Reading a nanobody interface with a TNT domain-containing protein

The target is a TNT domain-containing protein from Lactobacillales: MTLENGEVAYKSADLVNGQPVLVRSRNFLDEAGKIKWPAANGFVVDSAGNPITKPANLKAGQVIDRFGSNSGRFTSPVENGQKLAYDTRGLPYPEGYQIYHQYEVVKDINKANYEKAYNQLNDMDKFQLKMDMEEFGFRPEDIYNPQRGEIAKIFGQGGGIQIQLGTSVNWYEKLGFLREVKR

The starting binder, and the first lead, is a nanobody of 122 residues: QVQLVESGGGLVQAGGSLRLSCAASGRTSSIRVTAWFRRAPGKEREFVAAITFKYGRLIYTDSVKGRFTISRDHAKNTVSLQMNSLRPEDTAVYYCAAFIPRPGTLGWDISWGQGTRVTVSA

The site centres on a helical stretch of the target, where hydrophobic Met124, Phe127, Met131 and Phe136 lie beside acidic Asp132, Glu134 and Glu135, with loops nearby. Numbering runs sequentially along each chain and follows no antibody scheme. Every structure and effect reported here comes from a computed prediction, not a measurement.

Problem. Is predicted binding gained or reduced with Thr105Ile, in CDR3?

Solution. Neither; it is about the same. Threonine and isoleucine both only graze target Phe136, so the more hydrophobic side chain appears to find little extra surface to cover. The current lead keeps Thr105.

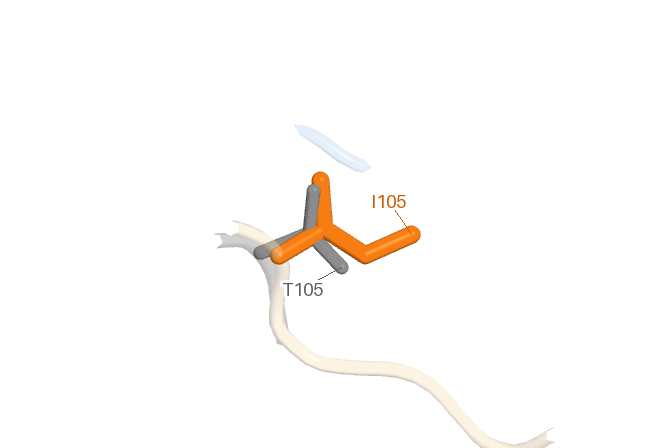
Thr105Ile, with the old side chain in gray and the new in orange; target residues, blue in these close-ups, are too distant to be drawn here. Each close-up shows one of several predicted models, with close polar atoms joined by dashes; the discussion ignores those that don't recur across predictions.

Problem. Describe how the Val33Thr variant, edited in CDR1, is expected to bind compared with the current lead.

Solution. It is predicted to bind more tightly. Valine rests against target Phe127 and Met131, and threonine, similar in shape but bearing a hydroxyl, does the same. The contacts do not explain the gain. Val33Thr is carried forward.

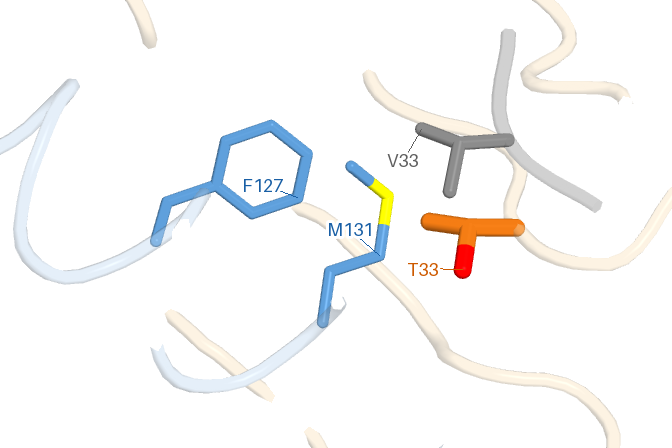
Val33Thr beside target Phe127 and Met131.

Problem. Characterise the modelled binding outcome of Arg32Tyr, in CDR1.

Solution. Greatly impaired binding is predicted. Arg32 lies against target Glu135 and forms a salt bridge with it, whereas the tyrosine variant cannot be placed reliably on the target. Losing the positive charge probably contributes, and a rigid ring may also fit poorly. Arg32 stays.

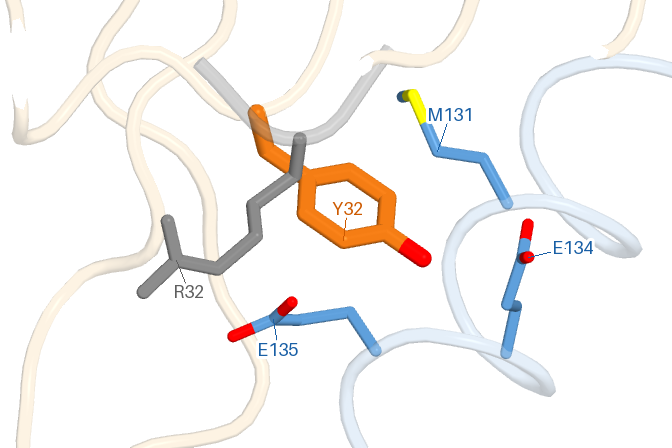
Arg32Tyr with target Met131, Glu134 and Glu135.

Problem. Is predicted binding gained or reduced with Thr105Met?

Solution. Reduced. Methionine, like threonine, only brushes target Phe136, but over in CDR2 the binder's Lys54 loses its packing and backbone hydrogen bond with target Glu134. Since isoleucine is tolerated here, the longer, unbranched side chain may be shifting how the binder sits. The edit is dropped.

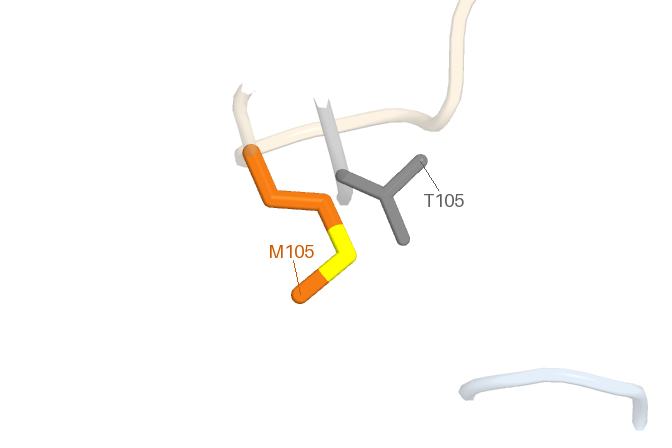
Thr105Met, with no target residue near enough to draw.

Problem. Describe how the Phe53Asn variant, edited in CDR2, is expected to bind compared with the current lead.

Solution. It is predicted to bind more weakly. Phe53 has only a glancing contact with target Glu134, and asparagine makes no lasting contact at all. Its binder neighbours Thr52 and Lys54, however, lose their hydrogen bonds to Glu134, and Thr52 loses its packing there too. The ring may therefore help hold CDR2 in position, and the current lead retains it.

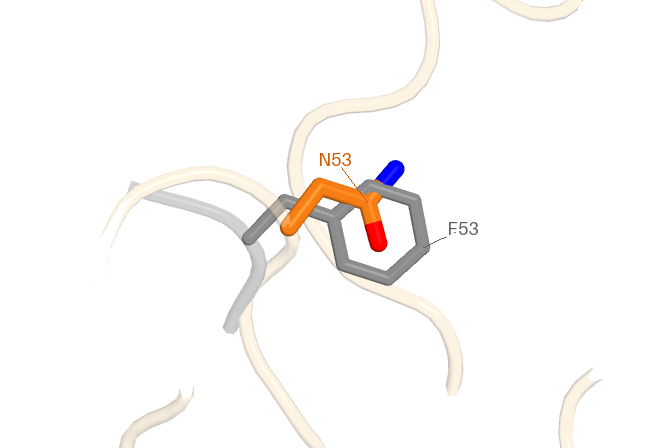
Phe53Asn, with the old binder laid onto the new pose and no target residue near enough to draw.

Problem. Characterise the modelled binding outcome of Leu106Val, in CDR3.

Solution. Impaired binding is predicted. Leu106 nestles against target Phe136 and Ser168, while the valine variant has no dependable placement. Valine is also hydrophobic but is a carbon shorter, which suggests that reach matters here. Leu106 stays.

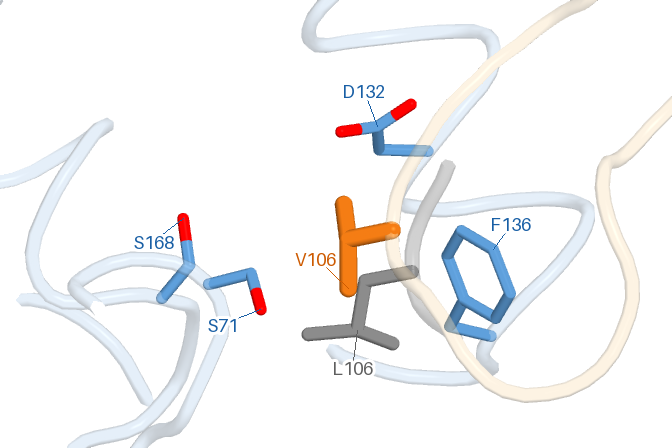
Leu106Val among target Ser71, Asp132, Phe136 and Ser168.

Problem. Is predicted binding gained or reduced with Gly104Phe, in CDR3?

Solution. Gained. Glycine has no persistent contact with the target, but the phenylalanine ring reaches the target loop residues Asp14, Val16 and Val21. Other binder residues gain contacts too: Pro101 meets target Phe136, Pro103 meets target Val16, and Leu106 forms a backbone-to-backbone hydrogen bond with target Ser71. The ring plausibly buries exposed hydrophobic surface, while replacing a flexible glycine may steady CDR3. This variant becomes the current lead.

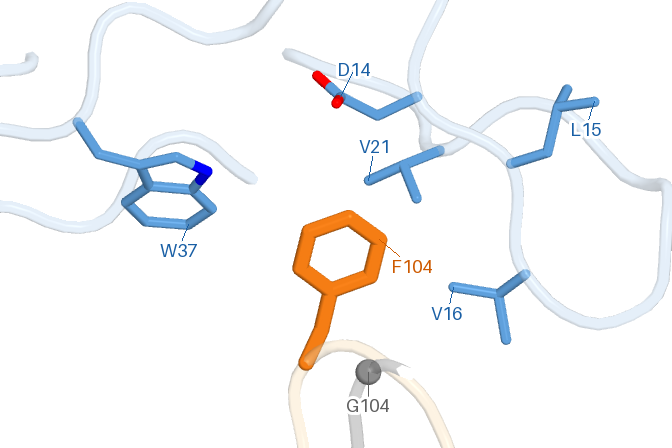
Gly104Phe with target Asp14, Leu15, Val16, Val21 and Trp37.

Problem. Describe how the Arg32Gln variant is expected to bind compared with the current lead.

Solution. It is predicted to bind more weakly. Glutamine still lies against target Glu135 but, being neutral, cannot keep arginine's salt bridge. Together with the tyrosine result, this suggests that the charge contributes something that contact alone does not. Arg32 is retained.

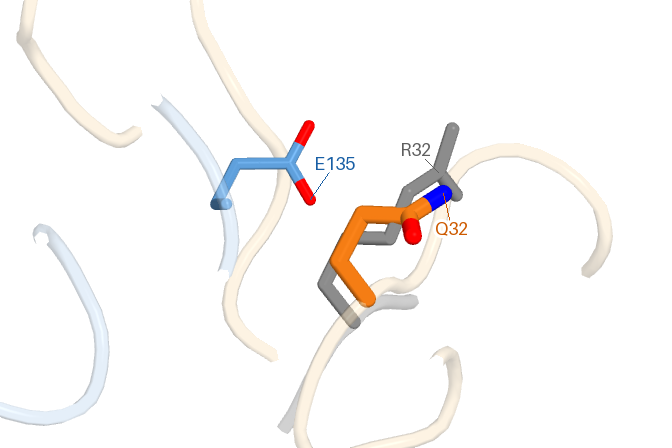
Arg32Gln beside target Glu135.

Problem. Characterise the modelled binding outcome of Ala50Asn, in CDR2.

Solution. Predicted binding is severely impaired. The alanine methyl group sits against target Phe127, and with asparagine the arrangement of the complex becomes uncertain. A larger, polar amide probably crowds the ring and finds no hydrogen-bond partner there. Ala50 stays.

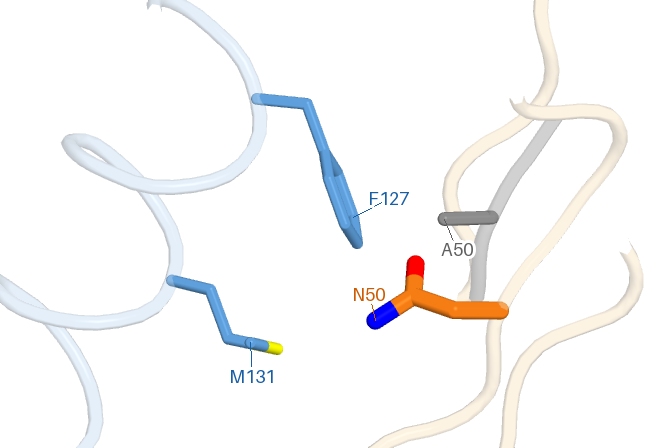
Ala50Asn with target Phe127 and Met131.

Problem. Is predicted binding gained or reduced with Leu106Asn?

Solution. Reduced, by a wide margin. In the current lead, Leu106 fits among target Arg73, Phe136, Thr167 and Ser168, with its backbone bonded to that of Ser71. The asparagine variant yields no trustworthy pose. Asparagine branches as leucine does but is polar, so this result and the milder loss with valine suggest a need for both hydrophobicity and length. The edit is set aside.

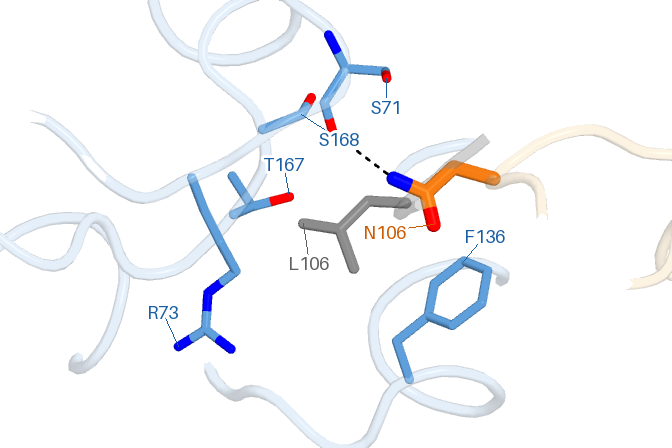
Leu106Asn among target Ser71, Arg73, Phe136, Thr167 and Ser168.

Problem. Describe how the Trp108Ile variant, edited in CDR3, is expected to bind compared with the current lead.

Solution. It is predicted to bind far more weakly. Trp108 spreads across target Met131, Asp132, Glu135 and Phe136 and donates a hydrogen bond to Asp132. The isoleucine variant cannot be positioned with confidence. Isoleucine offers neither a broad, flat face nor a side-chain donor, which likely accounts for the loss. Trp108 stays.

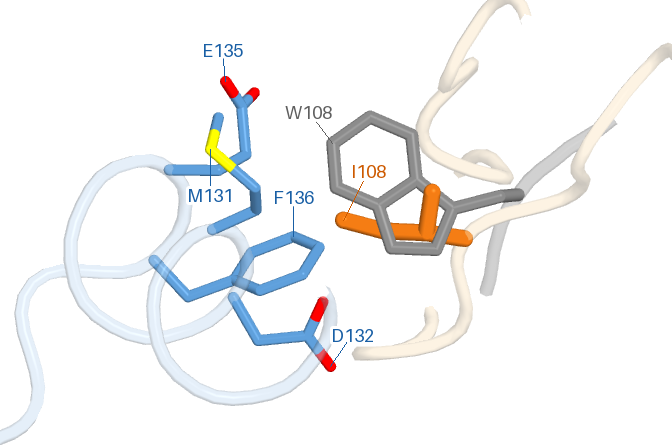
Trp108Ile with target Met131, Asp132, Glu135 and Phe136.

Problem. Characterise the modelled binding outcome of Tyr55Arg, in CDR2.

Solution. Predicted binding is essentially unchanged. Both residues lean on target Glu134 and hydrogen-bond to it through the backbone, which may be why the choice of side chain matters little. Elsewhere, binder Pro103 loses contact with target Val16. The added positive charge brings no net benefit, and the current lead keeps Tyr55.

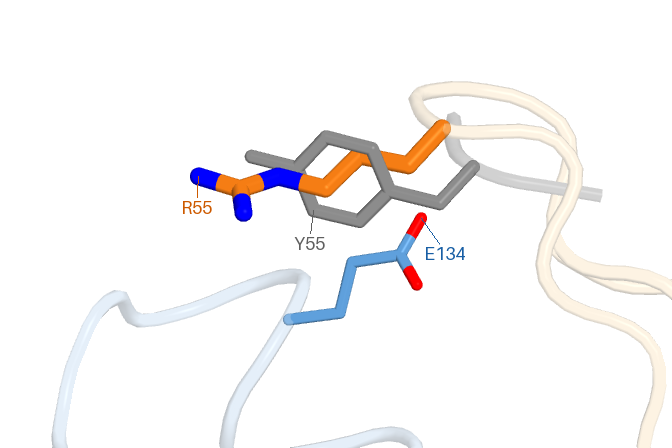
Tyr55Arg beside target Glu134.

Problem. Is predicted binding gained or reduced with Arg57Thr, in CDR2?

Solution. Gained. Arginine's salt bridge to target Glu134 gives way to a hydrogen bond from threonine. A salt bridge is not always the better contact: a long, flexible arginine is costly to hold still, and a short hydroxyl side chain may satisfy the same carboxylate more cheaply. Arg57Thr joins the current lead.

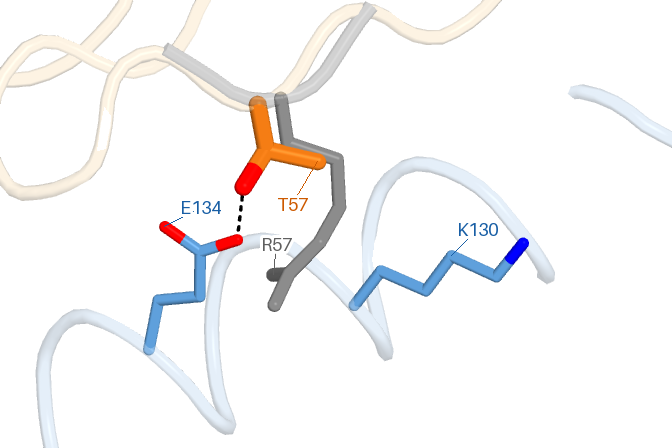
Arg57Thr with target Lys130 and Glu134.

Problem. Describe how the Arg102Ile variant, edited in CDR3, is expected to bind compared with the current lead.

Solution. It is predicted to bind more tightly. Arginine only skims target Ser71, and isoleucine just reaches target Val16. A nonpolar residue may suit the neighbourhood of that valine, but such faint contacts do not settle the cause. The edit is carried forward.

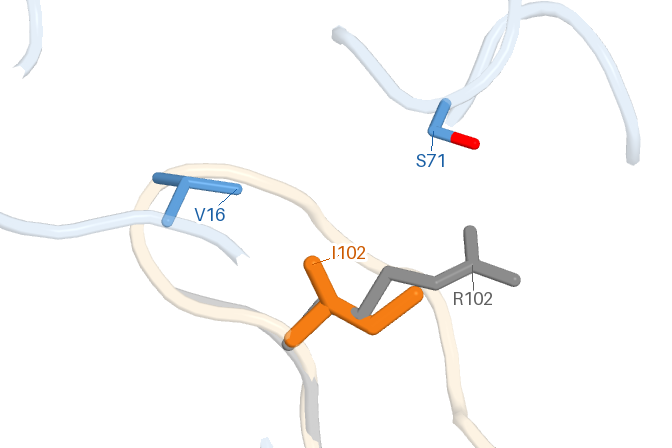
Arg102Ile with target Val16 and Ser71.

Problem. Characterise the modelled binding outcome of Trp108Thr.

Solution. Greatly impaired binding is predicted. Threonine still touches target Phe136 but gives up tryptophan's packing against Met131, Asp132 and Glu135, along with the hydrogen bond to Asp132. As with isoleucine, a smaller side chain seems unable to span this surface. The current lead is unchanged.

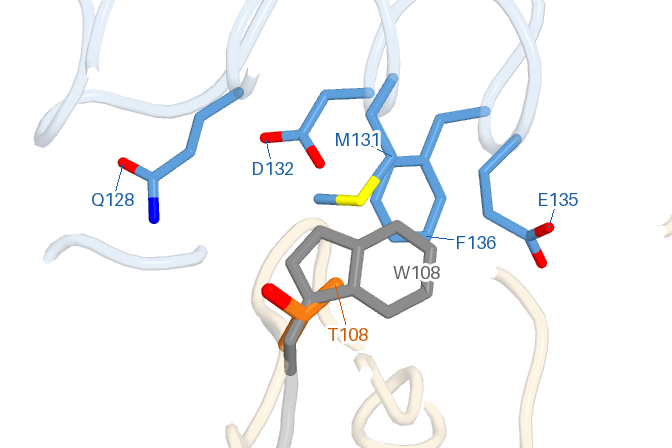
Trp108Thr with target Gln128, Met131, Asp132, Glu135 and Phe136.

The best design of the series is Val33Thr+Arg57Thr+Arg102Ile+Gly104Phe. Its interface is modelled with confidence, and its predicted binding is far better than that of the starting nanobody.

Its sequence is: QVQLVESGGGLVQAGGSLRLSCAASGRTSSIRTTAWFRRAPGKEREFVAAITFKYGTLIYTDSVKGRFTISRDHAKNTVSLQMNSLRPEDTAVYYCAAFIPIPFTLGWDISWGQGTRVTVSA

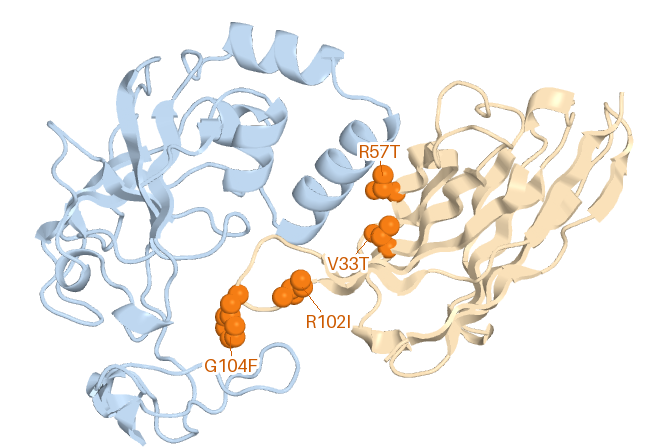
The whole final complex, with the target in pale blue, the binder in pale orange and the side chains that differ from the start as orange spheres.

Against this target, the predictions favor a CDR3 with substantial hydrophobic side chains. Tryptophan at binder position 108 spans the helical surface and bonds to target Asp132, leucine at 106 fits beside target Phe136, and phenylalanine at 104 covers target Asp14, Val16, Val21 and Trp37 in the best design. Isoleucine is preferred to arginine at 102. Facing target Phe127, the favored binder residues are compact: alanine at 50 and threonine at 33.

The target's acidic residues differ in what suits them. The predictions favor a positive arginine at binder position 32 for Glu135, but neutral hydrogen bonds for Glu134, supplied by binder Thr52, Thr57 and the backbone at 55, with Phe53 apparently in support. They argue against small residues at 108, a shorter or polar one at 106, a neutral one at 32, asparagine at 50 or 53, and methionine at 105.